Researcher: This site on an RES domain-containing protein from Azospirillaceae mixes strand backbone, greasy side chains and charged groups. How can a nanobody cover the hydrophobic parts while satisfying the polar ones?

The target is: MTGRPPIGTPLTGTFIRVLTPRWAHRPLSGAGAALTGGRFNRIGQEALYLSADIETAWAEYQQIGSIPRPGLVAGYTVEAGRIVDATREPPLPDLGITPADLGCDWRYRLRIEKREPPTWALADRLIESGGQGLLFRSAVRPGGVNIVLWKVASPAAVSVFDPHDDLPLDAGSWSRGAPP

The starting nanobody, numbered sequentially, is: QVQLVESGGGLVQAGDSLRLSCAASGRTSGVQAMGWFRQALGKEREFVAVISWTTNRTYYTDSVKGRFTISRDNAKNTVYLQMNSLKPEDTAVYYCARRDNGQYFWLGRPEDMDYWGQGTQVTVSS

In silico complex, binder last:
């Protein structure tokens, strides 16, 4: 369907993610979300989740658990032509989803109710309509904003700011205590 | 004070080309993006093209893709819009716009732009 305009509008910015040390060698990978599903991706759909600020990124990283665990804070530059805005309230753009479903407890629906979250169907429709990603409100930090970037044929441009090569190069235990 | 001055508009025939220029004066730091919007008589202002100052990536509204090219002069805060194969439906006042500093912003939204030029008329006759 090349006759319809792709959904979404241009967005640029810097975003933050807290990476586990085990996976910090793949800062651009959305494969973890594909394994388990995420709020806005069904199982099998690679997706990269980033936050608009460090406090939101940290809250997303620590969601459960009372003891802080090690994490690596990384900055990302995102340049995209087709991002959908799900942060407006009210009125929302017509996304074909109710506000209650957009903000649903997607883990509870998936894990307890054994039902697909309605946000998965939303993501599929947006992807089919040419969307590269979605800007949405954080469920874990009031006022926080996140972005999801889907692995699609024409993806958003994303890069990690690592000018001193501080991130690990592979999964081998390249610890901070490694030789100079 | 940041000021944006457009030039290059005019009256042309369908199929012709025009090149718009937008020169920015005043503060030169902190630019995130510059671009072009247009407003036809009786319509709302609409996105045409934008270029990111940090990556030089360009974005276009669908109706101008392949015909319009946005570019910048790296030595100056100047942006250009090369308009080829002009059609009567391209007739509009063309506005230069600039967005400064922020965590993120929407490139194609008029409300996200911080500065606007006065506009230059482009008229394409059949």
């Amino acid at each position: 369907m090349t006759g319809r305009p792709p959904i979404g509008t241009p967005l640029t910015g810097t975003f933050i993610r807290v990476l586990t040390p085990r996976w910090a060698h793949r800062p651009l990978s959305g494969a973890g979300a594909a394994l388990t599903g995420g709020r806005f991706n069904r199982i099998g759909q690679e997706a990269l989740y980033l936050s608009a600020d460090i406090e939101t990124a940290w809250a997303e990283y620590q969601q459960i658990g009372s003891i802080p665990r090690p994490g690596l804070v990384a900055g990302y530059t995102v340049e995209a032509g087709r991002i959908v805005d799900a942060t407006r309230e009210p009125p929302l753009p017509d996304l074909g989803i109710t506000p209650a479903d957009l903000g649903c407890d997607w883990r509870y629906r998936l894990r307890i109710e054994k039902r697909e979250p309605p946000t998965w169907a939303l993501a599929d429709r947006l992807i089919e309509s040419g969307g590269q990603g979605l800007l949405f409100r954080s469920a874990v930090r009031p006022g926080g904003v996140n972005i999801v970037l889907w692995k699609v044929a024409s993806p958003a441009a994303v890069s990690v700011f690592d000018p001193h090569d501080d991130l690990p190069l592979d999964a081998g235990s390249w610890s901070r205590g490694a030789p100079p | 004070q940041v000021q944006l001055v457009e030039s290059g508009g005019g009256l042309v025939q369908a199929g012709d080309s025009l090149r718009l220029s937008c020169a920015a004066s005043g503060r030169t730091s902190g630019v995130q993006a510059m671009g072009w919007f247009r407003q036809a008589l009786g319509k709302e202002r609409e996105f045409v093209a934008v270029i990111s100052w940090t990556t030089n990536r360009t974005y276009y509204t669908d109706s101008v893709k392949g015909r319009f090219t946005i570019s910048r002069d790296n030595a100056k805060n100047t942006v250009y819009l090369q308009m080829n194969s002009l059609k009567p439906e391209d007739t509009a006042v063309y506005y230069c716009a600039r967005r400064d500093n922020g965590q993120y912003f929407w490139l194609g939204r008029p409300e996200d732009m911080d500065y606007w030029g006065q506009g230059t008329q482009v008229t394409v006759s059949s």

Modeller: All structures and binding outcomes here are computed, with nothing measured. Initially, CDR3 hydrogen-bonds to the backbone of target Pro10, Thr12 and Thr14, while CDR2 meets target Glu79. Each variant is compared with the parent, the best design so far.

Researcher: What does T55E+Q103W do?

Modeller: It is predicted to be harmful. In CDR2, Thr55 rests against target Glu79, and glutamate puts a like charge there, a plausible penalty. In CDR3, Trp103 keeps glutamine's backbone bond to target Thr14 and adds packing, while binder Glu111 gains a salt bridge to target Arg88. The parent stays.

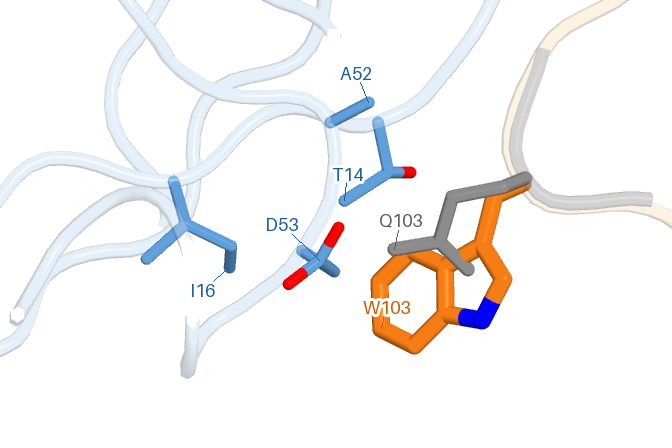
Q103W near target Thr14, Ile16, Ala52 and Asp53, with the old side chain gray, the new one orange and target residues blue. Dashes in these pictures mark polar contacts in a single prediction; the text follows the consensus of the predictions, so the two can differ.

Researcher: And Y104F+L107Y, both in CDR3?

Modeller: The modelled interface deteriorates sharply, with no reliable placement. Tyr104 normally lies against target Leu11, Phe15, Ala52 and Leu135; Leu107 touches target Pro10 and Thr12. The missing hydroxyl or the added bulk could be responsible.

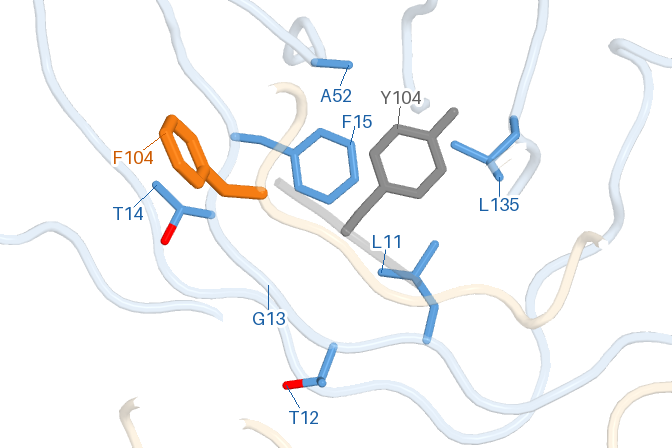
Y104F beside target Leu11, Phe15, Ala52 and Leu135.

Researcher: What about Y104I+W106K?

Modeller: This is predicted to be very damaging, and the pose becomes uncertain. The parent's Trp106, in CDR3, covers target Thr9, Leu11, Ile83, Asp85 and Leu135. Removing two rings and introducing a charge probably leaves this largely greasy surface poorly covered.

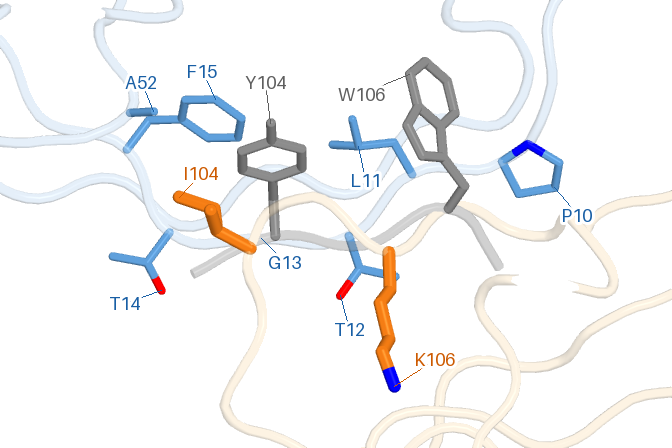
Y104I+W106K with target Pro10 through Phe15 and Ala52.

Researcher: How does L107F+R109T fare?

Modeller: It is predicted to impair binding greatly; no dependable complex emerges. Threonine cannot reproduce the salt bridge from CDR3's Arg109 to target Asp85, and phenylalanine may crowd the backbone bond from position 107 to target Pro10.

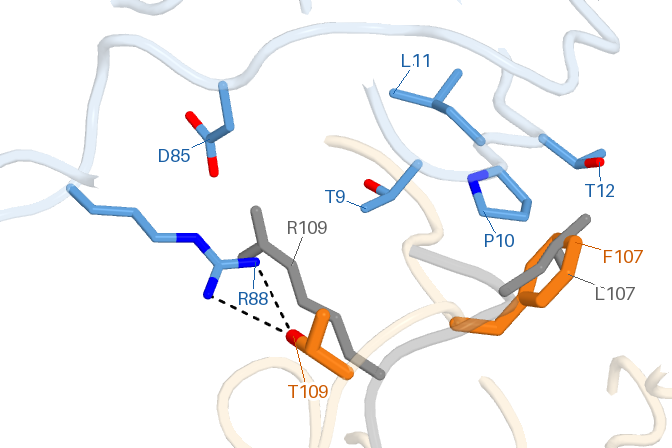
L107F+R109T near target Pro10, Thr12, Asp85 and Arg88.

Researcher: And Y104F+R109S?

Modeller: Severe harm is predicted, without a settled pose. Phenylalanine retains the ring, so losing the bridge to target Asp85 is a tempting explanation, but neither substitution is isolated.

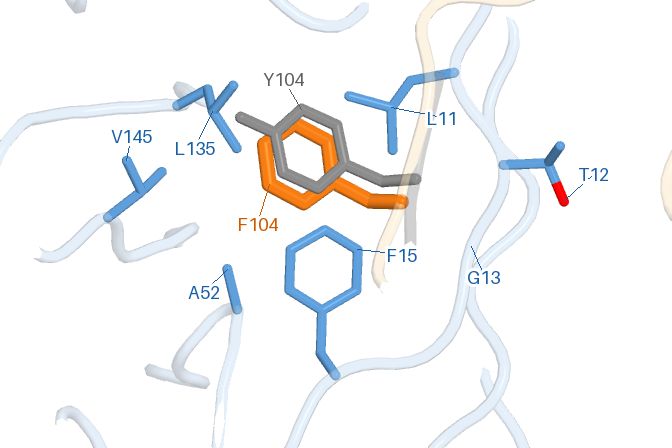
Y104F among target Leu11, Phe15, Leu135 and Val145.

Researcher: What happens with Y59I+W106K?

Modeller: The modelled interface deteriorates badly and cannot be resolved with confidence. CDR2's Tyr59 lies over target Pro10, Ala80 and Gly81. Isoleucine offers less flat surface there, and lysine is an unlikely substitute for tryptophan beside target Leu11 and Ile83.

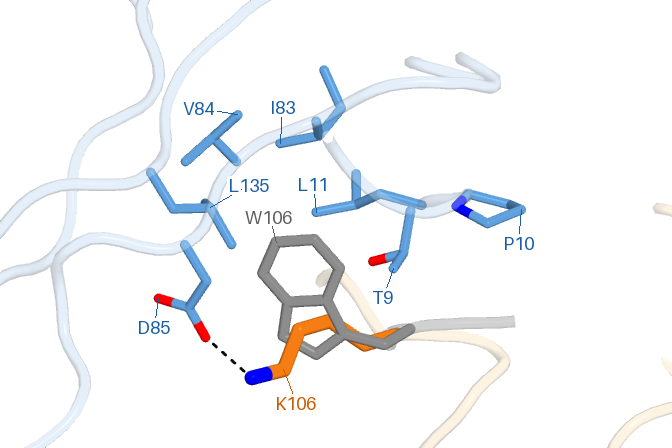
W106K near target Leu11, Ile83, Asp85 and Leu135.

Researcher: And Y59T+L107D?

Modeller: That pair is predicted to be highly damaging, leaving the docking in doubt. Both original side chains contact target Pro10. Threonine shortens one, and aspartate puts a charge where the other offers hydrocarbon, probably weakening that packing.

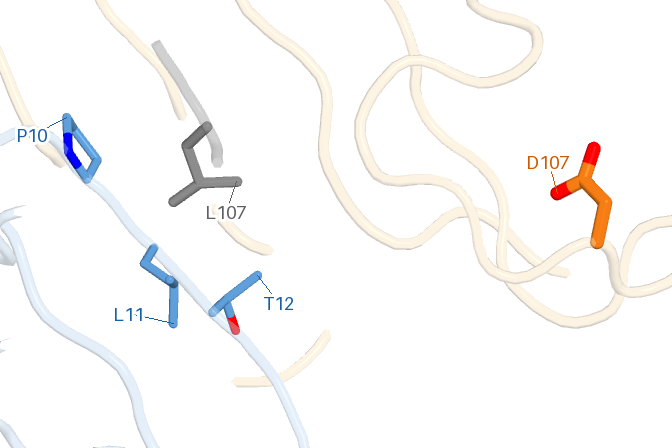
L107D, laid onto the parent's pose, with target Pro10, Leu11 and Thr12.

Researcher: What does Y104S+G108S do?

Modeller: It is predicted to be advantageous and becomes the parent. Ser104 gives up tyrosine's packing and only grazes target Thr12, but Ser108, also in CDR3, packs against target Pro10, which glycine scarcely reaches. Binder Phe105 trades packing on target Thr12 for Leu11 and Gly13, perhaps compensating for the missing ring. Binder Gln32 picks up target Thr12, while Trp106 loses target Thr9.

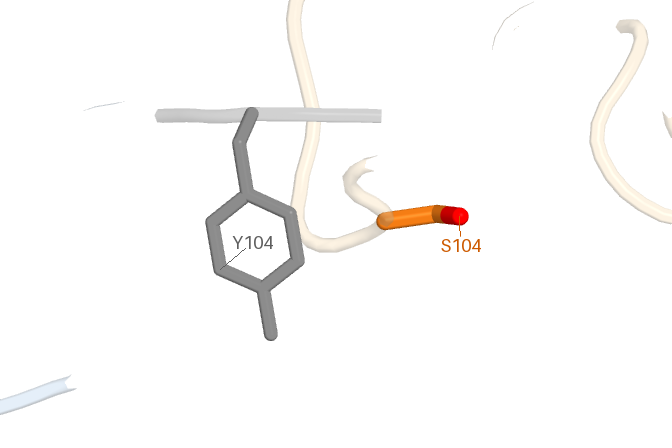
Y104S, with the old binder laid onto the new pose and no target residue near enough to draw.

Researcher: What about F105W+L107V?

Modeller: A steep loss of binding is predicted, with no trustworthy pose. Phe105 in this parent's CDR3 fits against target Leu11, Gly13, Phe15 and Ala52. Tryptophan may be too large there, or valine too short to replace Leu107.

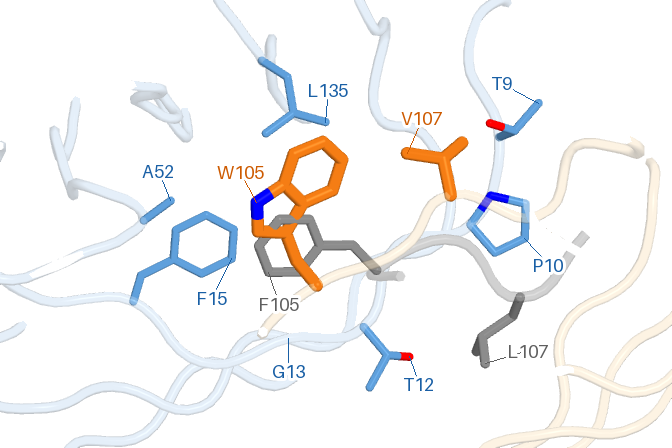
F105W+L107V near target Pro10, Thr12, Phe15 and Leu135.

Researcher: And T54I+Q103K?

Modeller: The modelled interface improves, so both carry forward. In CDR2, Thr54 only brushes target Glu79, whereas Ile54 adds nonpolar packing on target Thr12. Lys103 makes the backbone bond to target Thr14 that Gln103 lacks in this parent, and binder Arg57 gains contact with target Ala157. The credit cannot be divided.

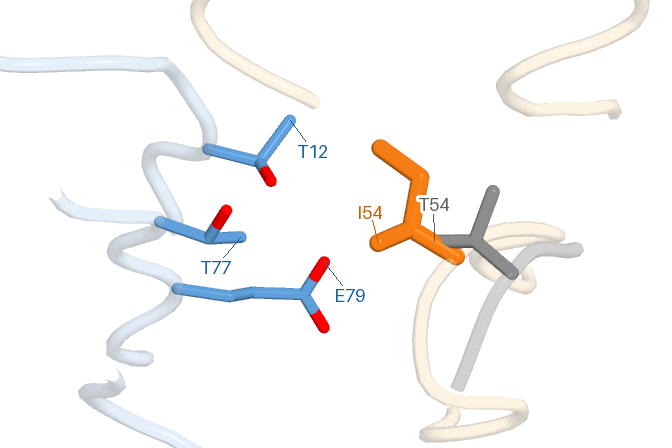
T54I beside target Thr12, Thr77 and Glu79.

Researcher: How about L107K+R109E?

Modeller: It is predicted to be very harmful, with no convincing arrangement. Lysine brings charge into leucine's contact with target Pro10, Leu11, Thr12 and Glu79. Glutamate might suit target Arg88, but replaces the bridge to target Asp85 with likely repulsion.

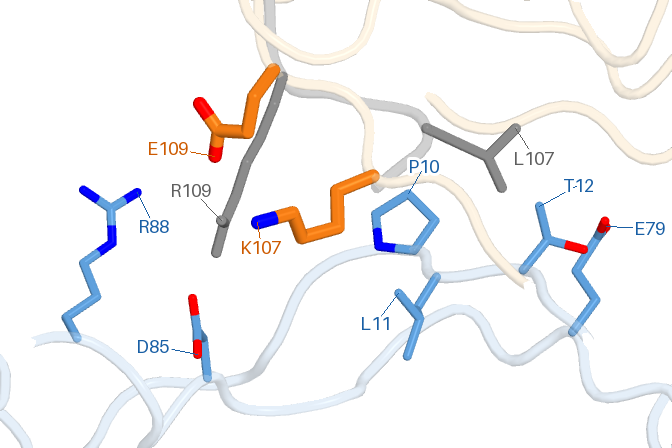
L107K+R109E, laid onto the parent's pose, near target Pro10, Glu79, Asp85 and Arg88.

Researcher: And T55R+Y59R?

Modeller: These are predicted to impair binding severely, and the placement is unreliable. Thr55 and Tyr59 both hydrogen-bond to target Glu79 in the parent. Arginine complements that acid in charge, but two long side chains may not reproduce the geometry.

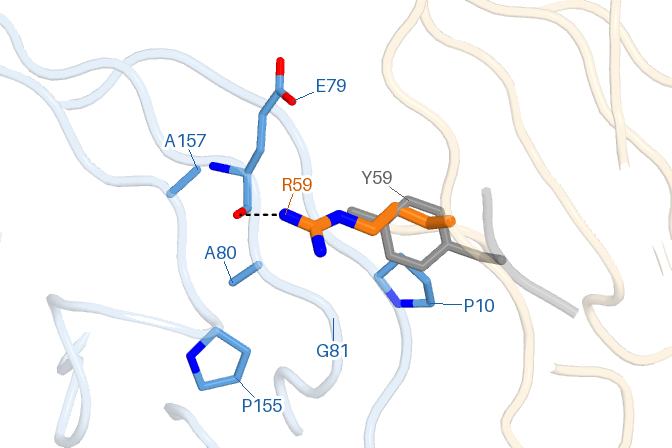
Y59R near target Pro10, Glu79, Ala80 and Gly81.

Researcher: What does R57G+Y59L do?

Modeller: The modelled interface deteriorates greatly. Gly57, in CDR2, loses arginine's contact with target Ala157. Leu59 still packs against target Pro10 and Glu79 but cannot make tyrosine's hydrogen bond. Binder Ser52 also loses its bond to target Glu79, suggesting that the polar network loosens.

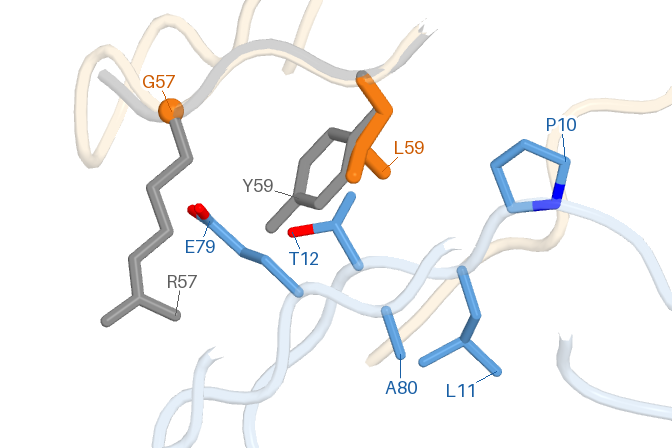
Y59L+R57G near target Pro10, Glu79 and Ala80, with the old binder laid onto the new pose.

Researcher: And I54T+Y59H?

Modeller: It is predicted to be harmful. His59 retains the hydrogen bond to target Glu79 and packing on Pro10, but misses target Gly81. Thr54 gives up isoleucine's contact with target Thr12. Reduced packing at either position could explain the decline.

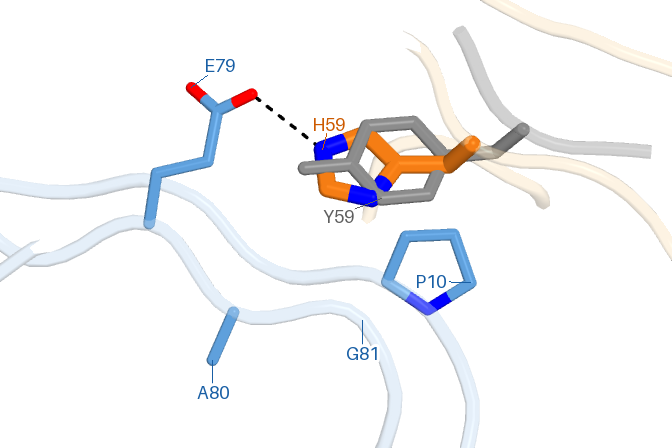
Y59H beside target Pro10, Glu79, Ala80 and Gly81.

Researcher: What about S104Y+M113Y?

Modeller: This is predicted to be helpful and becomes the parent. Where serine skims the surface, Tyr104 packs against target Leu11, Phe15, Ala52, Leu135 and Val145, though Ser108 loses its packing on target Pro10. Position 113, in CDR3, has no steady contact before or after. The ring is the visible gain, but the earlier improvement with serine suggests that context matters.

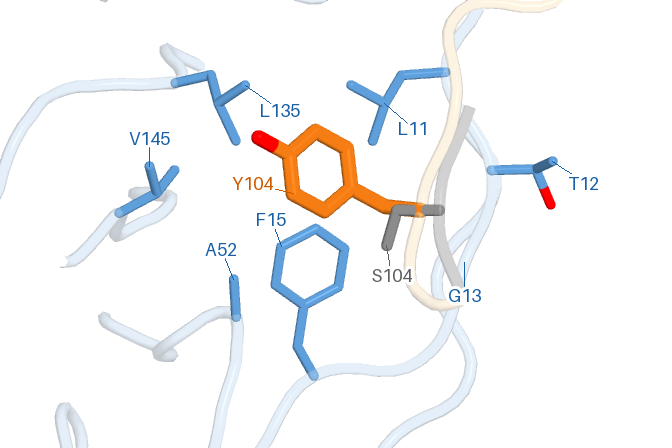
S104Y among target Leu11, Phe15, Ala52, Leu135 and Val145.

Researcher: And K103E+R109D?

Modeller: Major damage is predicted, and no credible pose remains. Aspartate replaces the partner of target Asp85 with a like charge. Lys103 bonds to target Thr14 through its backbone, so that contact does not explain any side-chain preference.

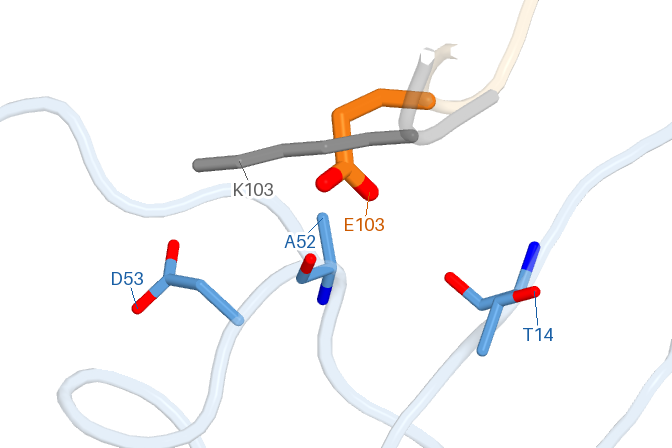
K103E, laid onto the parent's pose, with target Thr14, Ala52 and Asp53.

Researcher: Which design comes out best?

Modeller: The one carrying T54I+Q103K+G108S+M113Y, with Tyr104 restored. It has a confidently modelled interface and is predicted to bind far better than the start.

Its sequence is: QVQLVESGGGLVQAGDSLRLSCAASGRTSGVQAMGWFRQALGKEREFVAVISWITNRTYYTDSVKGRFTISRDNAKNTVYLQMNSLKPEDTAVYYCARRDNGKYFWLSRPEDYDYWGQGTQVTVSS

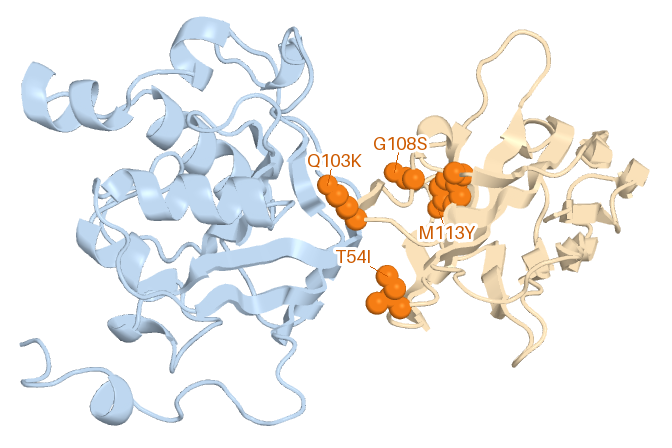
The final complex, with the target pale blue, the binder pale orange and side chains differing from the start as orange spheres.

Researcher: What does this target want from a binder?

Modeller: The predictions favor a CDR3 whose positions 103, 105 and 107 pair with the backbone of target Thr14, Thr12 and Pro10. Aromatic Tyr104, Phe105 and Trp106 cover the patch around target Leu11, though position 104 can accommodate serine. Leu107 supplies aliphatic packing, and Arg109 a positive partner for target Asp85. In CDR2, they favor hydroxyls at Ser52, Thr55 and Tyr59 around target Glu79, with nonpolar Ile54 against target Thr12.

Because substitutions come in pairs, individual preferences remain inferences. The predictions argue against acids facing target Glu79 or Asp85, charge at binder positions 106 and 107, resizing Leu107, and giving up Tyr59 or Arg109.